Student: What is the target?

Tutor: It is a protein from Variovorax sp. OV329, annotated as an antibiotic biosynthesis monooxygenase. Our binder is a nanobody.

Student: The sequences are numbered sequentially, with no antibody scheme.

Target: MTPILRTWTFWIHTHLREECRVHLEATKLPELRAQPGNSRAAAVFRELEDGTTEVVVMSVWDSMASIEAFTGKAPLTPTIDPQDRPKLFDHEPQVRHYPMRTLDDVPADLLREISP

Starting nanobody: EVQLQESGGGLVQAGGSLRLSCAASGSVSSLNVRGWYRQAPGKQREVVAVISSIGNELYVDSVKGRFTISRDNAKNTVYLQMNSLKPEDTAVYYCNVKDRLRRPREEWGKGTLVTVSS

Here is the predicted structure of the unmutated complex.
């Protein structure tokens, strides 16, 4: 069984960074961790020189089947609450999935991002 | 590989207007941010304006209300309309693309000089 790393990236104005972090930790990340087949969920932040902050929401799942049970028929489509949409400077149109086989199959810089 | 070419710089009197253009050649993904940065003598390069793939704009405070960024995706070109120019806007202006999906992740133009005389 090969774990799946699921990522979605969006960008916000940097002045919203702390609000975003608190919101994700209080709502989205616990929701992900509660799902059958999820083993980890985290968000990472990187400030950019243009006044925006990049946010990557990451979750680790035991299978694509577990992801599909969570998302339904559209596993690549991110769910964006209407209240949150005006706060996004930009976002990836789709979620990404990466099969995780061993530490040797995952780039070293990505491993540091998902290993709290 | 993406190459960027700025045009439209020059000498203008204070209160005047200029329109900068930045044409991109090569393949840029659908998820990219285009921008204008400037560098005055003796200062660090600073963001002036950026426009996201979904059309959201961000401006440095000193140019809000005077400068407008826009993009024409069919021509793969970004513009900076600069109105009510001030001597402190004098700088080399660089266009930039940040590609979120494909490498190279970032490319810069060579710059175009804008000089605003009092």
């Amino acid at each position: 069984m090969t774990p799946i790393l699921r990522t979605w990236t969006f960008w916000i104005h940097t002045h919203l960074r702390e609000e975003c972090r608190v919101h994700l930790e209080a709502t989205k990340l616990p929701e992900l961790r509660a799902q059958p087949g999820n083993s980890r969920a985290a968000a990472v932040f990187r400030e950019l020189e243009d006044g925006t902050t990049e946010v990557v929401v990451m979750s680790v799942w035991d299978s694509m089947a577990s992801i599909e049970a969570f998302t339904g028929k559209a596993p690549l489509t991110p769910t964006i609450d209407p209240q949150d949409r005006p706060k996004l400077f930009d976002h990836e149109p789709q979620v990404r999935h990466y099969p995780m086989r061993t530490l040797d199959d995952v780039p070293a810089d990505l491993l540091r991002e998902i290993s709290p | 590989e993406v190459q960027l070419q700025e045009s439209g710089g020059g000498l203008v009197q204070a209160g005047g207007s200029l329109r900068l253009s930045c044409a991109a050649s090569g393949s840029v993904s659908s998820l990219n941010v285009r921008g204008w940065y400037r560098q005055a003598p003796g200062k660090q390069r600073e963001v002036v304006a950026v426009i996201s793939s979904i059309g959201n704009e961000l401006y440095v405070d000193s140019v809000k209300g005077r400068f407008t960024i826009s993009r024409d995706n069919a021509k793969n070109t970004v513009y900076l309309q600069m109105n009510s120019l001030k001597p402190e806007d004098t700088a080399v202006y660089y266009c930039n693309v940040k590609d979120r999906l494909r490498r190279p992740r970032e490319e810069w133009g060579k710059g175009t000089l804008v000089t605003v005389s009092s």

Where is the site?

Tutor: It spans the target's strand residues Trp11, His13, Phe89 and Asp90, and an acidic loop bearing Glu49 and Asp50. All structures and outcomes here are computed from modelled interfaces, not measured.

Student: Each mutant faces the best design so far, the incumbent. Does changing CDR1 asparagine 32 to tyrosine strengthen the binder's hold?

Tutor: No, predicted binding stays roughly where it was. Both side chains only graze the target's Asp90, so the ring finds nothing new to do.

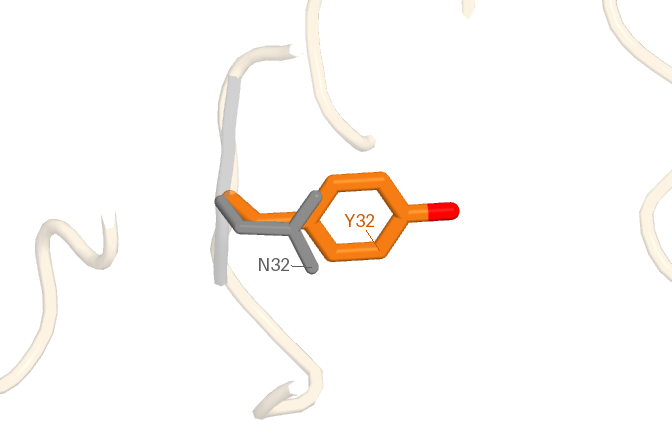
Asparagine 32 to tyrosine, with the old side chain gray and the new orange; target residues, blue in these close-ups, are too distant to appear. These views use one predicted model apiece and draw its polar contacts as dashes; the text follows the consensus of the predictions, so the two can differ.

Student: Is the interaction likely to be reinforced by leucine 31 to isoleucine, also in CDR1?

Tutor: No, likely undermined. Leu31 rests against the target's Trp11 and Glu92, whereas the mutant has no reliable placement. Isoleucine branches closer to the backbone, which may fit poorly here.

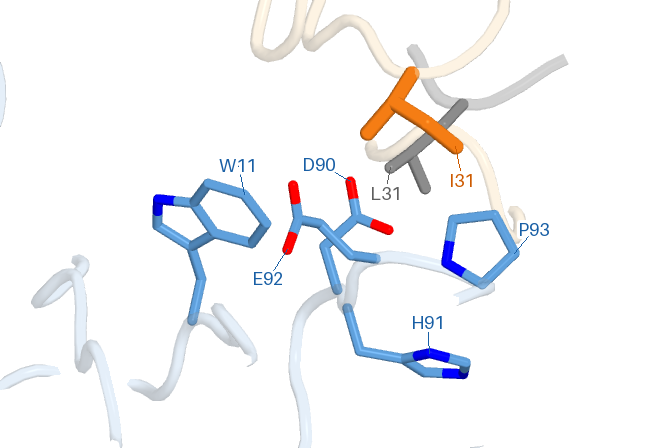
Leucine 31 to isoleucine, with the target's Trp11, Glu92 and Pro93.

Student: Is the CDR2 mutant asparagine 56 to leucine better, worse or the same for binding?

Tutor: Worse, by prediction. Asn56 hydrogen-bonds to the target's backbone at Leu88 and Phe89 and lies against Phe89. Leucine's side chain cannot form such bonds, which may be why the modelled complex becomes uncertain.

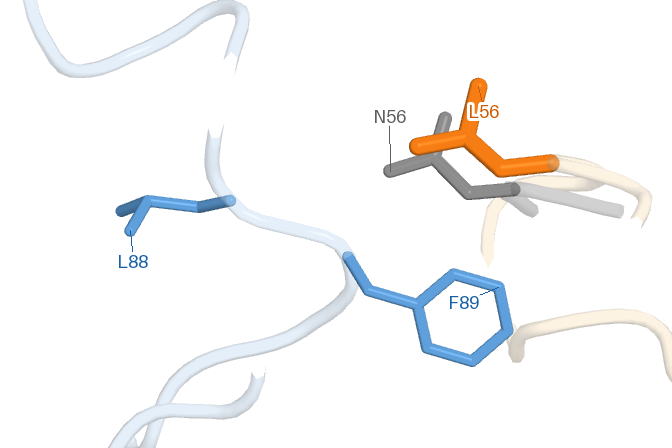
Asparagine 56 to leucine, with the target's Leu88 and Phe89.

Student: Does serine 52 to threonine, in the same loop, tighten the grip?

Tutor: No, computed binding gets weaker. Ser52 hydrogen-bonds to the backbone of the target's Phe89 and nestles against Phe89 and Asp90. Threonine keeps a hydroxyl yet gives no dependable pose, suggesting that even an added methyl is too much.

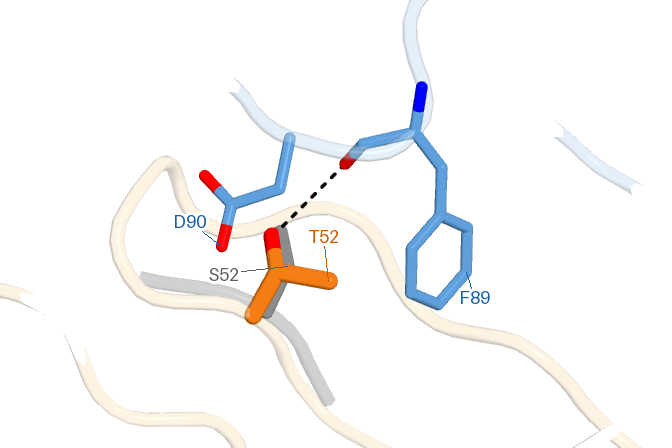
Serine 52 to threonine, with the target's Phe89 and Asp90.

Student: Is arginine 100 to leucine, in CDR3, likely to reinforce the interaction?

Tutor: Yes, likely reinforced. Like the arginine, Leu100 leans on the target's Trp11, and its backbone adds a hydrogen bond to the target's Arg96. A compact hydrophobic group plausibly suits the tryptophan ring better than a long, charged one. Although the binder's Leu31 leaves Trp11 and its Val33 leaves Phe89, this mutant becomes the incumbent.

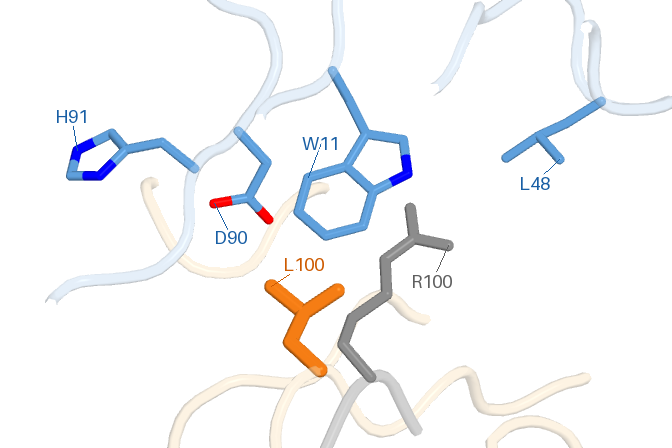
Arginine 100 to leucine, with the target's Trp11, Leu48, Asp90 and His91.

Student: How does serine 52 to lysine compare with the incumbent?

Tutor: Far worse in the predictions. Serine's snug, hydrogen-bonded fit at the target's Phe89 gives way to an unresolved binding mode. As with threonine, I infer a lack of room, despite the acidic residues nearby.

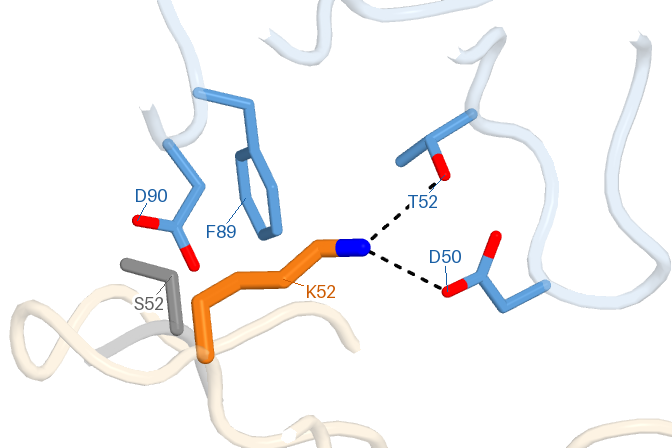
Serine 52 to lysine, with the target's Asp50, Thr52, Phe89 and Asp90.

Student: Does CDR3 arginine 103 to alanine strengthen the hold?

Tutor: No, expected binding is about level. Neither residue touches the target consistently, so little seems to be at stake. The binder's Val33 regains the target's Phe89, but the incumbent stays.

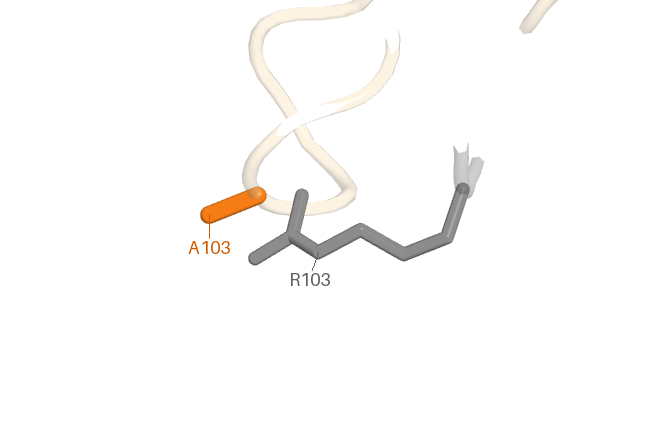
Arginine 103 to alanine, with the old binder laid onto the new pose and no target residue near enough to draw.

Student: Is the interaction likely to gain from lysine 98 to methionine, also in CDR3?

Tutor: No, it is likely left as is. Lys98, initially paired with the target's Glu49, forms a salt bridge with Asp50 in the incumbent. Methionine makes no lasting contact. The binder's Tyr37 also leaves Glu49, while its Ile54 reaches Phe89. Lysine's bridge may bring little net benefit, so we keep the incumbent.

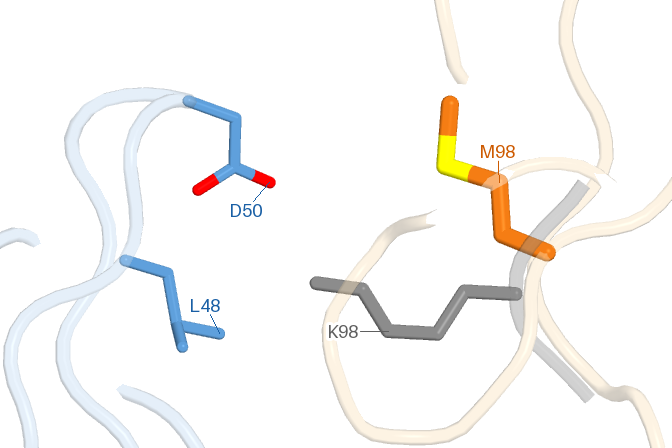
Lysine 98 to methionine, with the target's Leu48 and Asp50.

Student: Is CDR2 serine 53 to isoleucine better, worse or the same?

Tutor: Predicted to be worse. Ser53 hydrogen-bonds to the target's Asp90 through both backbone and hydroxyl, while the mutant cannot be placed with confidence. A bulky hydrocarbon is probably a poor partner for that carboxylate.

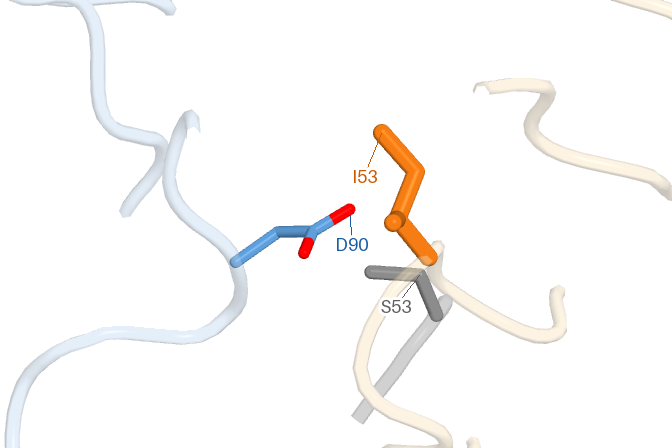
Serine 53 to isoleucine, with the target's Asp90.

Student: Does CDR2 leucine 58 to phenylalanine make the binder hold on more firmly?

Tutor: No, modelled binding gets much weaker. Leu58 sits against the target's His13, and no convincing arrangement emerges with phenylalanine. The larger, rigid ring may not fit that space.

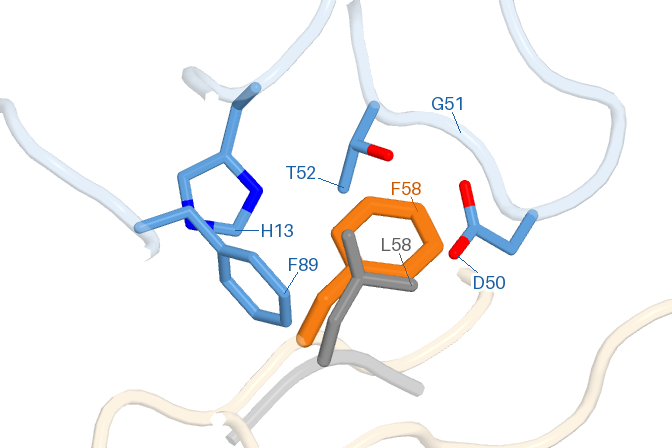
Leucine 58 to phenylalanine, with the target's His13, Gly51 and Phe89.

Student: Is lysine 98 to arginine likely to reinforce the interaction?

Tutor: Yes, likely reinforced, and this is the new incumbent. Both residues form a salt bridge with the target's Asp50. Since methionine matches lysine, charge alone seems insufficient; arginine's broad, flat guanidinium may engage the carboxylate more effectively.

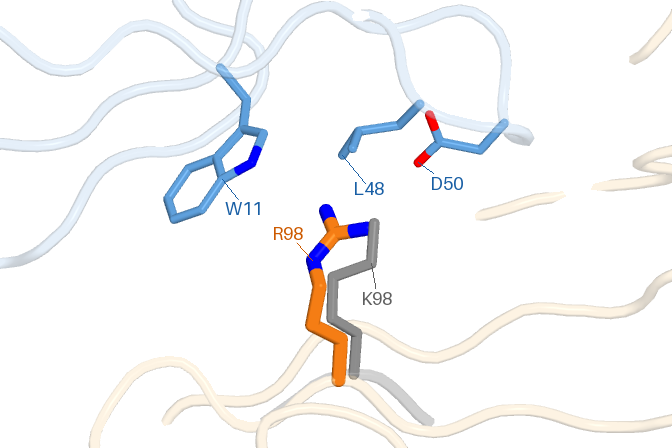
Lysine 98 to arginine, with the target's Trp11, Leu48 and Asp50.

Student: Where does serine 53 to lysine stand against the incumbent?

Tutor: It is computed to be far worse. Serine's hydrogen bonds to the target's Asp90 are replaced by no trustworthy pose, despite lysine's complementary charge. Together with isoleucine, this suggests the position needs a small polar group.

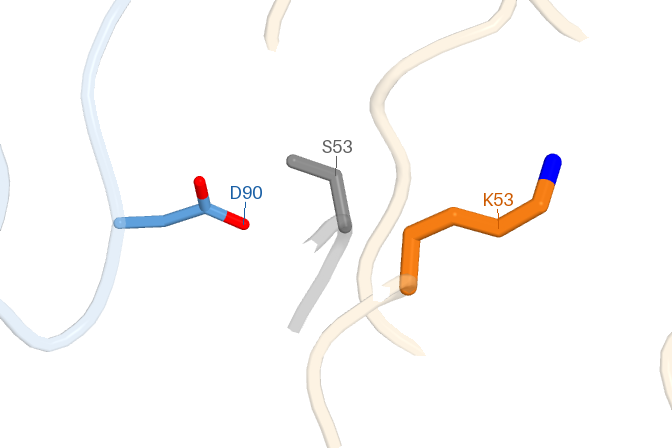
Serine 53 to lysine, with the target's Asp90.

Student: Does asparagine 56 to threonine strengthen binding?

Tutor: No, predicted binding is much weaker. Threonine still touches the target's Phe89 and hydrogen-bonds to its backbone, but loses the bond to Leu88. New contacts, from the binder's Ile54 to Phe89 and its Arg103 to the target's Glu113, do not compensate. With the leucine result, this suggests that asparagine's amide has the reach and polarity this backbone needs.

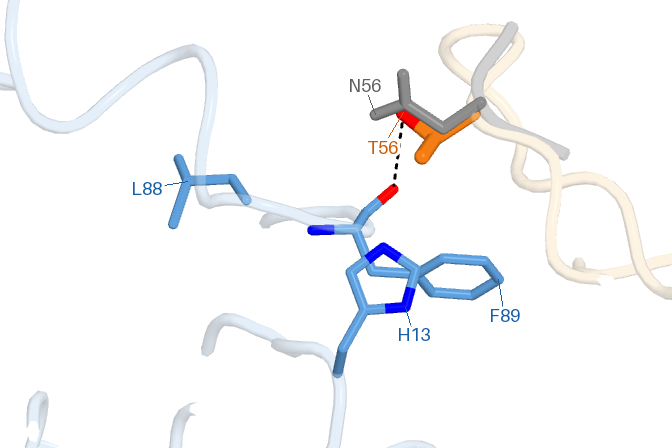
Asparagine 56 to threonine, with the target's His13, Leu88 and Phe89.

Student: Is the interaction likely to be bolstered by leucine 100 to lysine?

Tutor: No, likely undermined. Lysine keeps the target's Trp11, adding contact with Leu48, a salt bridge with Asp50 and a hydrogen bond to Thr52, but loses the backbone bond to Arg96. The pose shifts, and the binder's framework Tyr37 and Arg45 both leave the target's Glu49. The binder's Arg102 packs and hydrogen-bonds with the target's Tyr98 but nears the like-charged Arg96. The new contacts apparently cost more than they return.

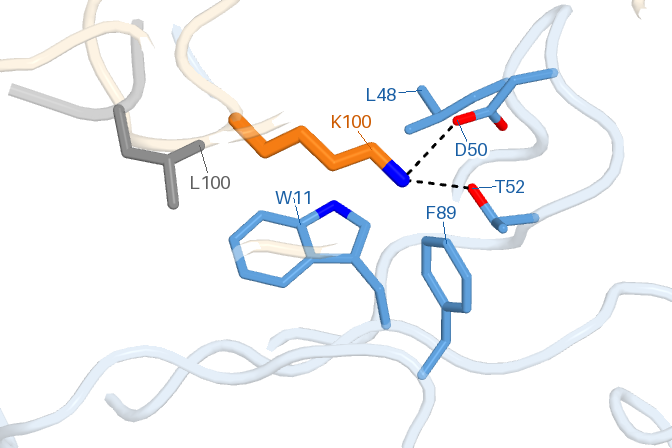
Leucine 100 to lysine, with the old binder laid onto the new pose and the target's Trp11, Leu48, Asp50 and Thr52.

Student: Is CDR2 valine 50 to tyrosine better, worse or the same?

Tutor: Far worse, the predictions say. Val50 fits against the target's Asp50 and Phe89, while the mutant's position on the target is left in doubt. Tyrosine probably overfills that space.

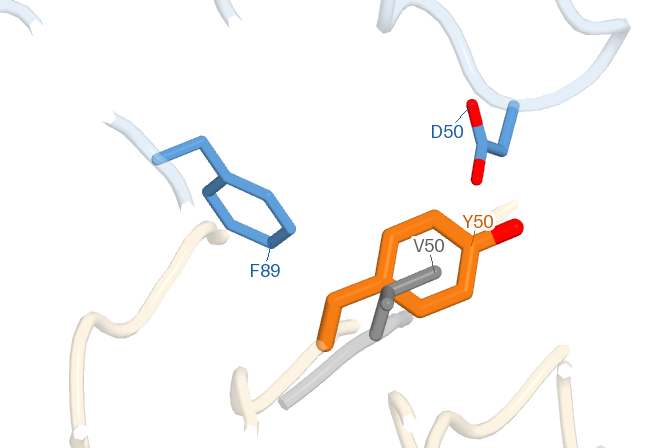
Valine 50 to tyrosine, with the target's Asp50 and Phe89.

Student: Does leucine 31 to histidine strengthen the hold?

Tutor: Yes, it is predicted to, and it becomes the incumbent. By now Leu31 rests on the target's Pro93, and histidine does likewise, so the contacts do not explain the gain. A flat ring may meet proline better than a branched chain does.

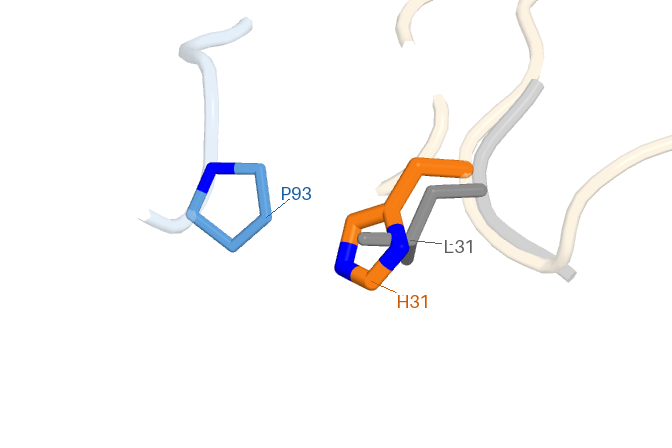
Leucine 31 to histidine, with the target's Pro93.

Student: Is CDR2 glutamate 57 to threonine likely to reinforce the interaction?

Tutor: No, likely left as is. Glutamate brushes the target's Phe89, and threonine brushes Phe89 and His13, so the position seems peripheral. The binder's Leu58 gains contact with the target's Gly51, but the incumbent stands.

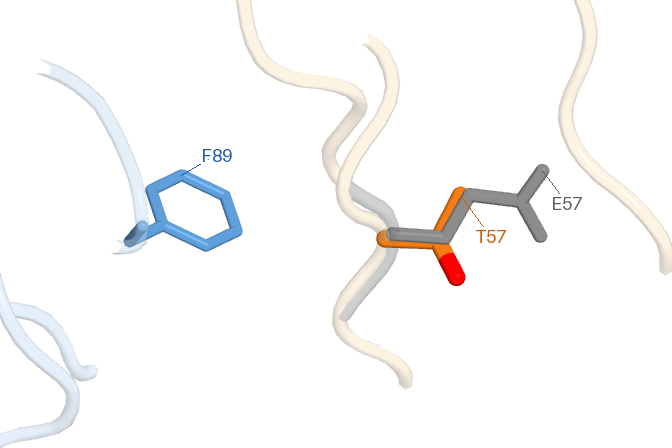
Glutamate 57 to threonine, with the target's Phe89.

Student: Which design is best overall?

Tutor: The one carrying arginine 100 to leucine, lysine 98 to arginine and leucine 31 to histidine. It is predicted to bind far better than the start, with moderate confidence in the interface.

Its sequence is: EVQLQESGGGLVQAGGSLRLSCAASGSVSSHNVRGWYRQAPGKQREVVAVISSIGNELYVDSVKGRFTISRDNAKNTVYLQMNSLKPEDTAVYYCNVRDLLRRPREEWGKGTLVTVSS

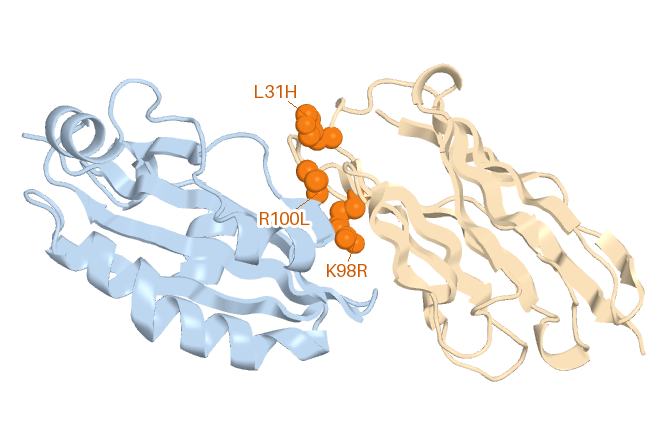
The final complex, with the target pale blue, the binder pale orange and the side chains that differ from the start as orange spheres.

Student: What does this target want from a binder?

Tutor: The predictions favor a closely fitted CDR2 along the target's Leu88, Phe89 and Asp90. That means small hydroxyls at the binder's Ser52 and Ser53, an amide at Asn56, and modest aliphatic groups at Val50 and Leu58.

They also favor the binder's hydrophobic Leu100 against the target's Trp11, its Arg98 paired with Asp50, and its His31 ring on Pro93. The framework's Tyr37 and Arg45 meet the target's Glu49, though neither is tested directly. Binder positions 32, 57 and 103 tolerate the edits tried, although Arg103 pairs with the target's Asp109 in the final model.

The predictions disfavor aromatic bulk at binder positions 50 and 58, larger side chains at 52 and 53, losing the amide at 56, and isoleucine at 31. Although the site is acidic, they also argue against adding positive charge indiscriminately: lysine fares poorly at 52, 53 and 100.